# Mutating a minibinder against a DUF4410 protein

The target is a DUF4410 domain-containing protein from Prevotellaceae.

Target sequence: MKRIFVAIAAIFSSLSMLAGSDVEFVKGNACIIEEPKNCSVEVTFKNLSIEGKPYMQYLKERGEQNVADWDKDIKAAIDEFVKEFNSDNKKGLKVNRGQTDKSDYRMVIDLKKMDLGSGAASVLIGFGAGGVRMYCDITVYEGKNPVAVLKGDGVNGGSGYTESKRLRDAFEEMAEDTVKTLKRACKNSK

Starting binder sequence: MELTPAEERFVAAVKARARAKGVDADTPGVRLFIDFVIEDHREDGNPNPLHKAPTIADEVVRASQ

Predicted complex (target, then binder):
Amino acid sequence: MKRIFVAIAAIFSSLSMLAGSDVEFVKGNACIIEEPKNCSVEVTFKNLSIEGKPYMQYLKERGEQNVADWDKDIKAAIDEFVKEFNSDNKKGLKVNRGQTDKSDYRMVIDLKKMDLGSGAASVLIGFGAGGVRMYCDITVYEGKNPVAVLKGDGVNGGSGYTESKRLRDAFEEMAEDTVKTLKRACKNSK
Amino acid sequence: MELTPAEERFVAAVKARARAKGVDADTPGVRLFIDFVIEDHREDGNPNPLHKAPTIADEVVRASQ
């Protein structure tokens, strides 16, 4: 009797996890979230597609100034990630932009795919609002060793009316979800 | 809302591109959307959004199809 209930509960817990977060814990030591150590954050996008195109092609088709804006927009987005992460995790791991040589851990957010959404759709149609959808791998390293791996699977960036604001909102959401997912995975591993 | 000369050029550029792609850019909805875009740029301290006009126009065109 108790074995059947345990199996049913495990199935429901798995279904609940699939519905609850756009950031999934894949493997490793989630309890790094509780360690009062420093972690640098960097973003890579070598293989990023935006709206189905390589990111540099997408940006250049909009004009050369959009290429220059990308560096600024990504830096601002990383800053939103850092701010939200540290706000949600006041005790334990702290993240920062840069300072890799002074940090115990290095978080690499590798952007794979991004749908930038449409502010116009929100206003002109009124539903199906088009926030950013962001797909990424998040790996935390200690030295060369990956110690925690997560996946962003359609992280939503909200409803800003500029691409840069939607991108910042997506990184803010990703930070919140990363903290929550690591805390939950750590708790479950104990 | 009162626009700066740079913002007026932005509005004109958005509308010109949307019209070239077959969209009626003089609707209240399109104007409302462009106003929201301008407000977001102002909030970010970005006084000249002109180079973003192709992106914004293409959003208008996609939403109208």

All structures and binding outcomes here are computed predictions, untested by experiment.

## Round 1: V30A and E59Y

Q: Are V30A and E59Y predicted to improve binding?

A: No, predicted binding falls sharply, and the starting design remains the baseline. There, binder Val30 rests against target Leu124, while binder Glu59 hydrogen-bonds to the target backbone at Gly119 and Ala120 and pairs with Arg166. The variant cannot be placed reliably. Losing a carboxylate suited to both backbone and arginine may matter, as may shrinking the valine.

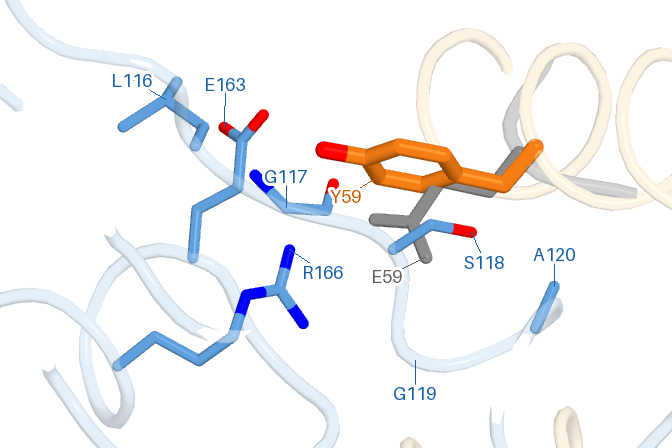
E59Y overlaid on the baseline pose near target Gly119, Ala120 and Arg166, with the old side chain gray, the new one orange and target residues blue. The close-ups each come from a single predicted structure, whose polar contacts are dashed; the description keeps to bonds found in a majority of the models.

## Round 2: L32D, H51Y and V60I

Q: Is the L32D, H51Y, V60I variant worth pursuing?

A: No, it is predicted to bind worse, so the baseline stays. Binder Asp32 loses most of leucine's contact with target Val123, a nonpolar partner ill suited to a charge. Binder Tyr51 keeps histidine's contacts with target Gln65 and Asp69, and position 60 stays peripheral. Binder Lys52 also loses its salt bridge to target Asp69, which may contribute.

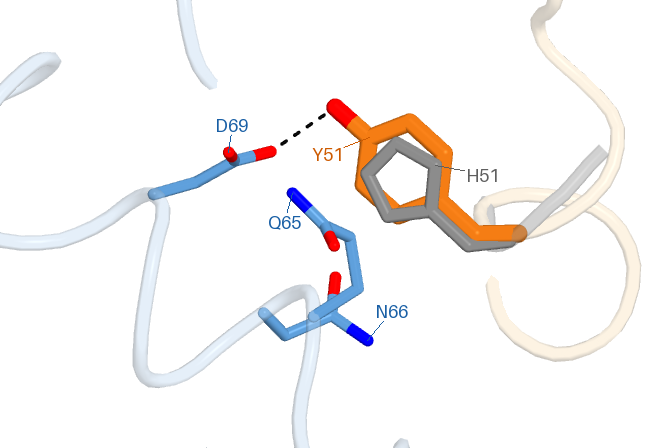
H51Y beside target Gln65, Asn66 and Asp69.

## Round 3: D40K and A63V

Q: Do D40K and A63V hurt or help modelled binding?

A: They hurt it badly and are dropped. Binder Asp40 normally hydrogen-bonds to the backbone of target Tyr161 and pairs with Lys165, while binder Ala63 nestles against target Ala120 and Leu124. No dependable binding arrangement emerges, so repulsion between lysines and crowding by valine are only plausible explanations.

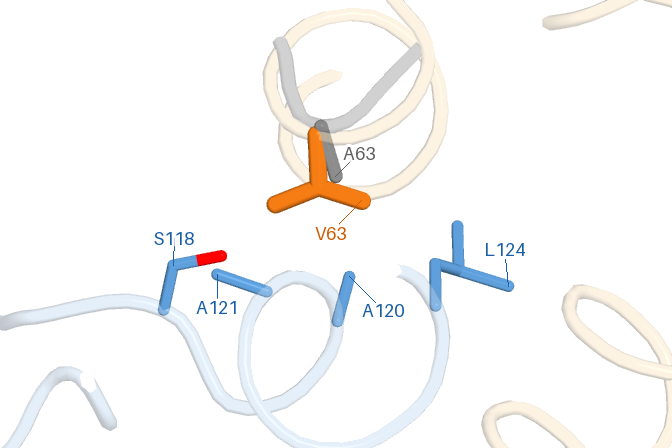
A63V overlaid on the baseline pose near target Ala120, Ala121 and Leu124.

## Round 4: G29L and D40E

Q: With G29L and D40E, is the binder expected to become less sticky toward the target?

A: No, it is predicted to be stickier and becomes the baseline. In the binder's second helix, Leu29 leans on target Leu124, which glycine hardly reached. Binder Glu40 keeps the backbone bond to target Tyr161, adds hydrogen bonding to Thr162, and lies against Gly160 and Lys165.

The binder gives up its salt bridges to target Lys165, and its Leu32 leaves target Val123. Added nonpolar contact and a longer reach into the target loop may outweigh those losses, though neither mutation is tested alone.

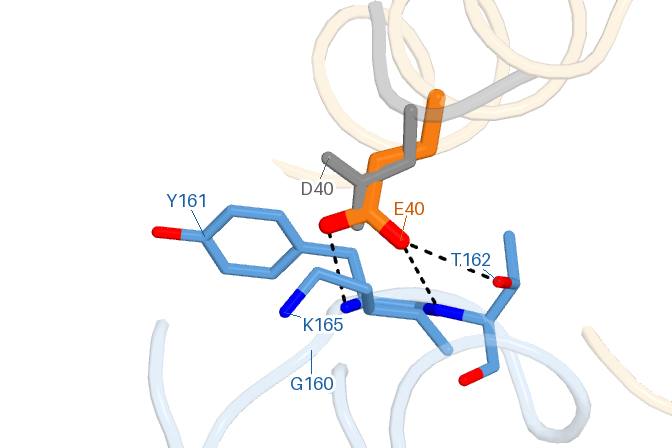
D40E beside target Gly160, Tyr161, Thr162 and Lys165.

## Round 5: E40A, K52L and V60I

Q: Do E40A, K52L and V60I raise, lower or preserve predicted binding?

A: They lower it greatly, and the baseline holds. The modelled complex is uncertain, but alanine cannot reproduce binder Glu40's hydrogen bonds to the target loop. Nor can leucine replace binder Lys52's polar links to target Asn66 and Asp69. These seem likelier causes than the change at marginal binder Val60.

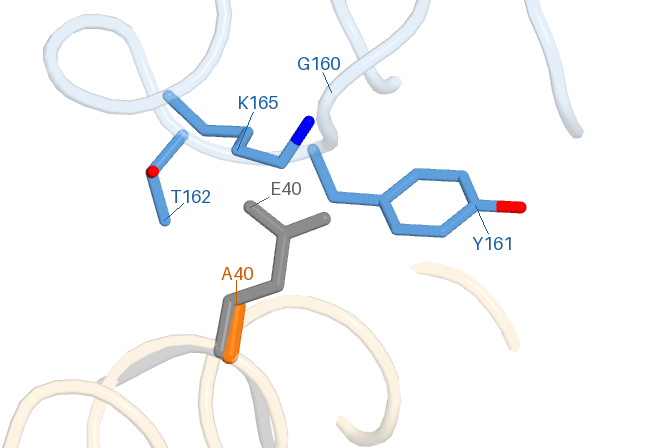
E40A overlaid on the baseline pose near target Tyr161, Thr162 and Lys165.

## Round 6: H41Y and T55I

Q: Do H41Y and T55I make the binder bind better in the model?

A: Yes, predicted binding goes up, and both join the baseline. Binder Tyr41 touches target Thr162, as histidine did. In the binder's third helix, Ile55 gives up threonine's hydrogen bond to target Arg62 but stays against Arg62 and Glu163. The larger side chains may cover the carbon portions of these target residues better, although the contacts show no clear gain.

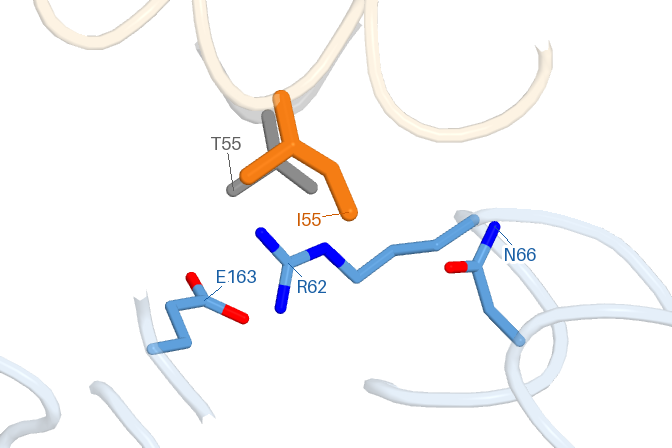
T55I beside target Arg62, Asn66 and Glu163.

## Round 7: Y41G and K52I

Q: Is the Y41G, K52I variant worth pursuing?

A: No, its computed binding is far worse, and it is set aside. Its position on the target is unresolved. Glycine removes the binder ring that meets target Thr162 and may loosen the second helix. Isoleucine lacks the charged tip that binder Lys52 offers target Asn66 and Asp69.

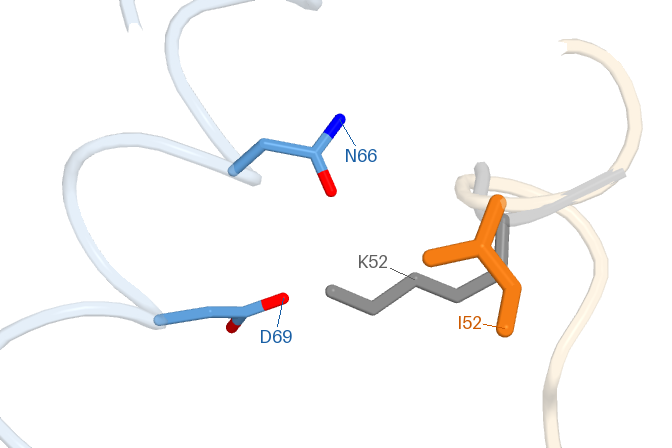
K52I overlaid on the baseline pose near target Asn66 and Asp69.

## Round 8: L29M, D44K and A63R

Q: Are L29M, D44K and A63R expected to hurt or help binding?

A: They hurt predicted binding severely, leaving the baseline unchanged. Without a trustworthy complex, the reasons are inferred. Binder Asp44 hydrogen-bonds to target Ser164 and pairs with Arg168, which would repel lysine. Arginine may overfill binder Ala63's place beside target Ala120. Methionine is a milder change at the binder position facing target Leu124.

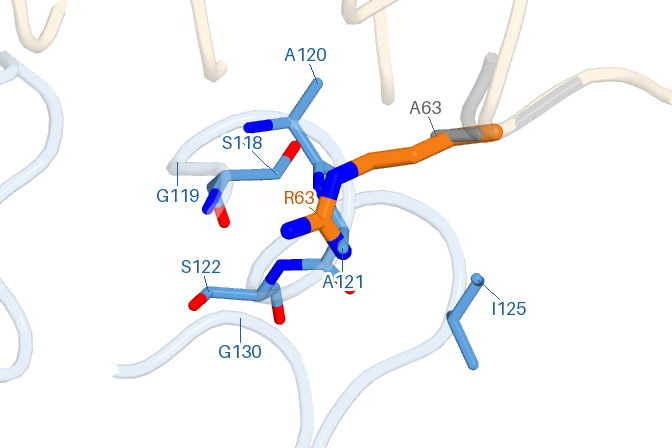
A63R overlaid on the baseline pose near target Ala120, Ala121 and Ile125.

## Round 9: F33N, F36I and D44E

Q: With F33N, F36I and D44E, does the modelled binder become less sticky?

A: Yes, it is predicted to be much less sticky, so none is kept. Binder Asn33 hydrogen-bonds to target Tyr161 but loses phenylalanine's reach to Gly119, Ala120 and Val123. Binder Ile36 also leaves target Val123, suggesting that this patch needs broad nonpolar cover.

Binder Glu44 retains aspartate's partners but approaches the like-charged target Asp73, and binder Glu59 loses its salt bridge to target Arg166. Either could add to the cost.

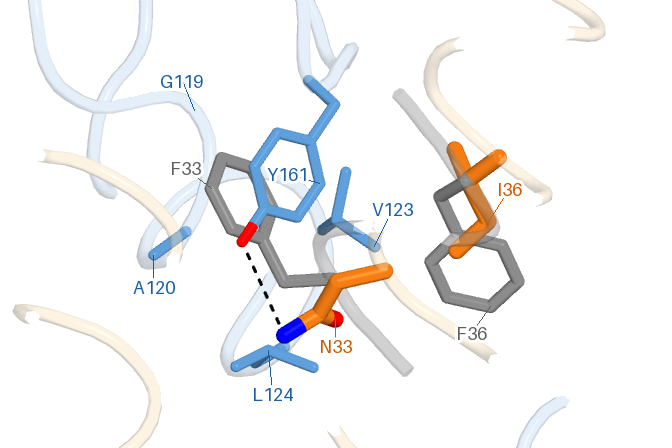
F33N and F36I beside target Gly119, Ala120, Val123 and Tyr161.

## Round 10: A6K, A18V and P47L

Q: Do A6K, A18V and P47L raise, lower or preserve computed binding?

A: They raise it, and this variant becomes the baseline. Binder positions 6 and 18 lie in the first helix and 47 in a loop, with no persistent target contact before or after. The contacts do not explain the gain; an effect on the binder's own fold is possible.

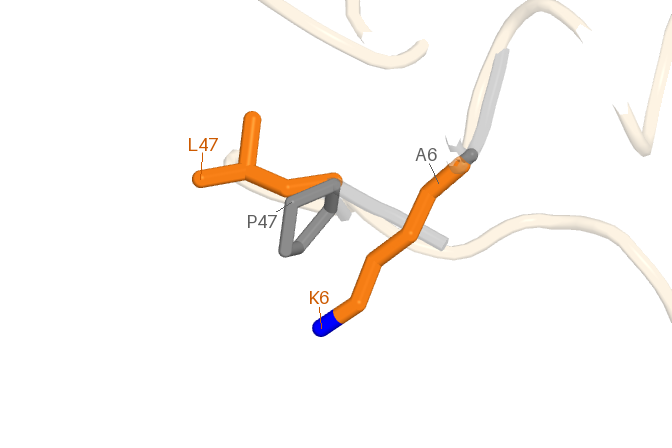
A6K and P47L, with no target residue near enough to draw.

## Round 11: F36V and H51Q

Q: Are F36V and H51Q predicted to improve binding?

A: No, predicted binding drops steeply, and the baseline stands. Binder Val36 still meets target Tyr161 but, like isoleucine earlier, misses Val123. Binder Gln51 stays against target Gln65 without histidine's hydrogen bonds to Gln65 and Asp69. Both the thinner packing and the missing polar links may contribute.

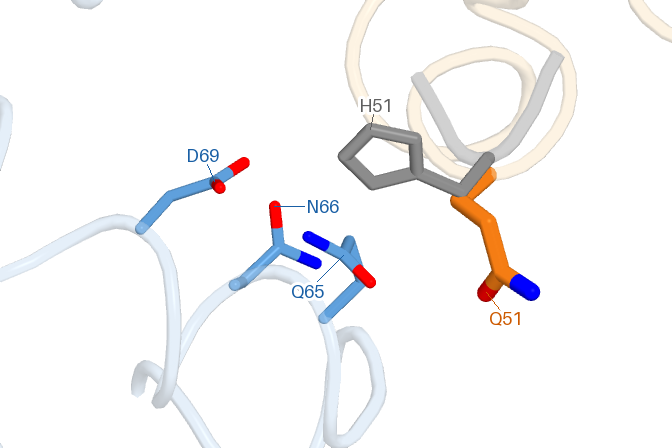
H51Q beside target Gln65, Asn66 and Asp69.

## Round 12: L29Y and K52N

Q: Is the L29Y, K52N variant worth pursuing?

A: No, it is expected to bind far worse and is discarded. Binder Tyr29 maintains contact with target Leu124, but the short, neutral binder Asn52 loses lysine's hold on target Asn66 and Asp69. Binder His51 also stops hydrogen-bonding to target Gln65. Weakening this polar patch is a likely cause, although tyrosine may share the blame.

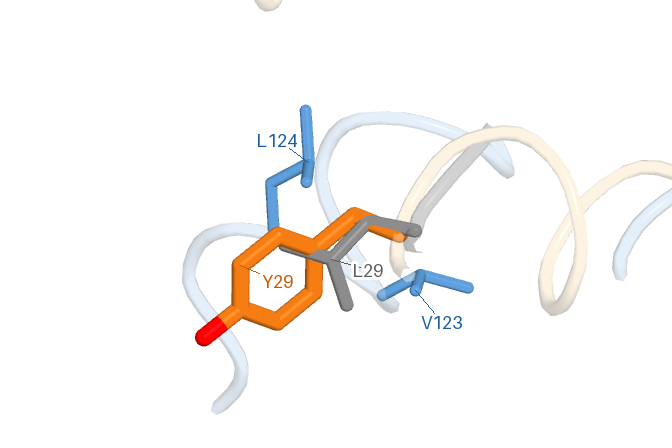
L29Y beside target Val123 and Leu124.

## Round 13: D44K and E59L

Q: Do D44K and E59L hurt or help modelled binding?

A: They hurt it greatly, and neither is carried forward. No convincing placement is found. Binder Lys44 would put a positive charge beside target Arg168, while binder Leu59 cannot supply glutamate's bonds to target Gly119, Ala120 and Arg166. This agrees with earlier losses when these acids were replaced.

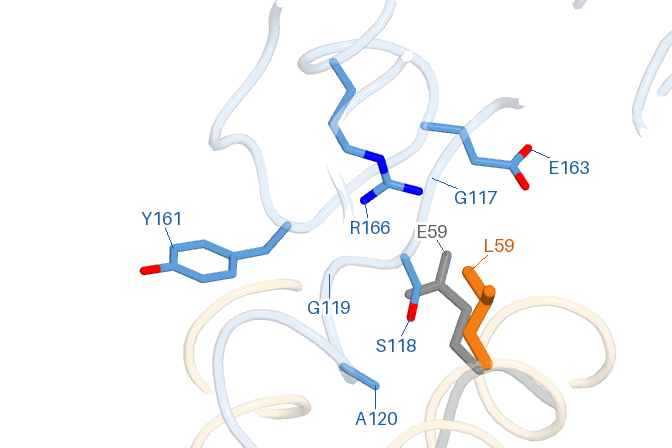
E59L overlaid on the baseline pose near target Gly119, Ala120 and Arg166.

## Round 14: F36L, E40R and A63M

Q: With F36L, E40R and A63M, is the binder expected to become less sticky?

A: Yes, far less sticky by prediction, so the baseline remains. Binder Leu36 loses target Val123, and binder Met63 loses target Leu124. Binder Arg40 forfeits glutamate's hydrogen bonds to the loop and brings positive charge near target Lys165 and Arg168. New salt bridges elsewhere, to target Glu163 and Arg62, apparently cannot compensate.

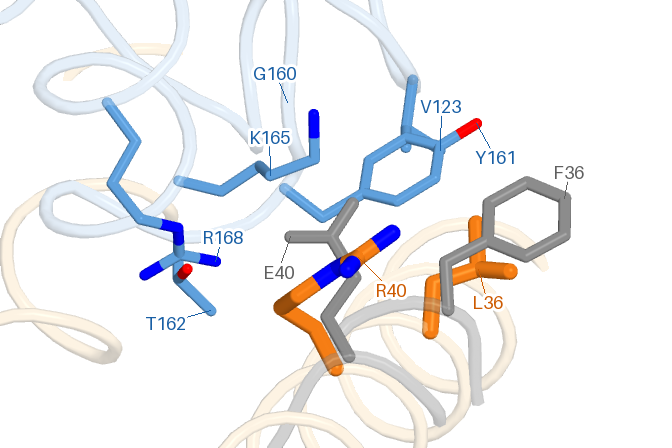
E40R and F36L beside target Val123, Tyr161, Lys165 and Arg168.

## Round 15: D44N and I55R

Q: Do D44N and I55R raise, lower or preserve predicted binding?

A: They lower it, and the baseline is kept. Binder Asn44 hydrogen-bonds to target Arg168 but loses the salt bridge and the link to Ser164. Binder Arg55 gains salt bridges to target Glu51 and Glu163 and hydrogen bonds to Tyr58 and Gly117. However, it sits near positive target Arg166 and Arg62, where isoleucine simply rested on the latter. Repulsion and the lost acid may outweigh the gains.

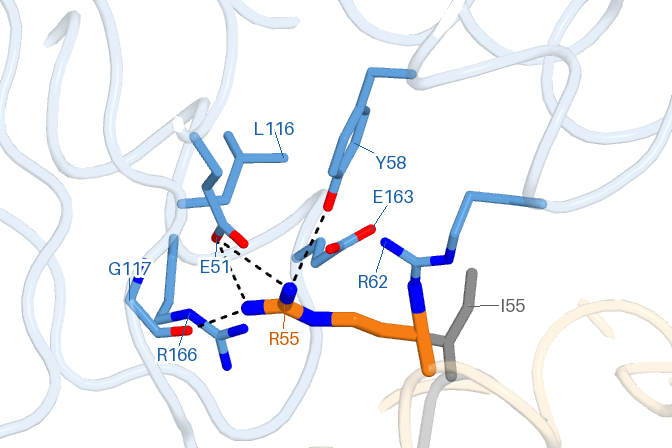
I55R among target Glu51, Tyr58, Arg62, Glu163 and Arg166.

## What this target wants

The best design comes from round 10 and carries A6K, A18V, G29L, D40E, H41Y, P47L and T55I. It is predicted to bind far better than the start, with a confidently modelled interface.

Final binder sequence: MELTPKEERFVAAVKARVRAKGVDADTPLVRLFIDFVIEEYREDGNLNPLHKAPIIADEVVRASQ

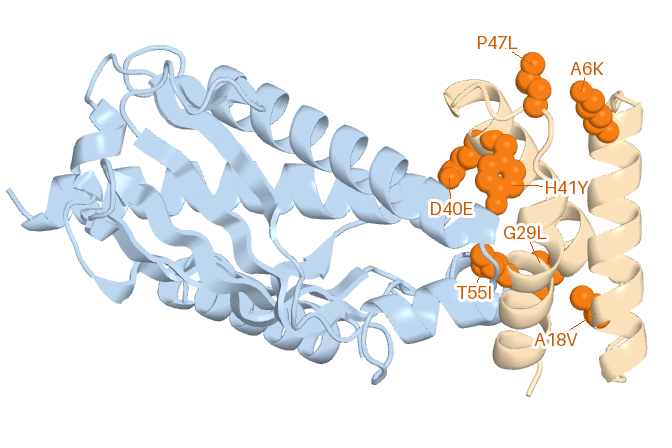
The whole final complex, with the target pale blue, the binder pale orange and side chains that differ from the start as orange spheres.

The predictions favor nonpolar cover over target Ala120, Val123, Leu124 and Tyr161, supplied by binder Leu29, aromatic Phe33 and Phe36, Val37 and a small Ala63. Binder Tyr41 and Ile55 add packing against target Thr162 and Arg62, respectively.

They also favor well-placed polar groups on the binder: Glu40 for the target loop at Tyr161 and Thr162, Asp44 for target Ser164 and Arg168, and Glu59 for target Arg166 and the Gly119 and Ala120 backbone. Binder His51 and Lys52 hold the target helix bearing Gln65, Asn66 and Asp69.

Because mutations come in groups, individual preferences remain inferences. On the binder, the predictions argue against shrinking the interface phenylalanines, enlarging Ala63, replacing His51 or Lys52, and neutralizing or reversing the acids at 40, 44 and 59.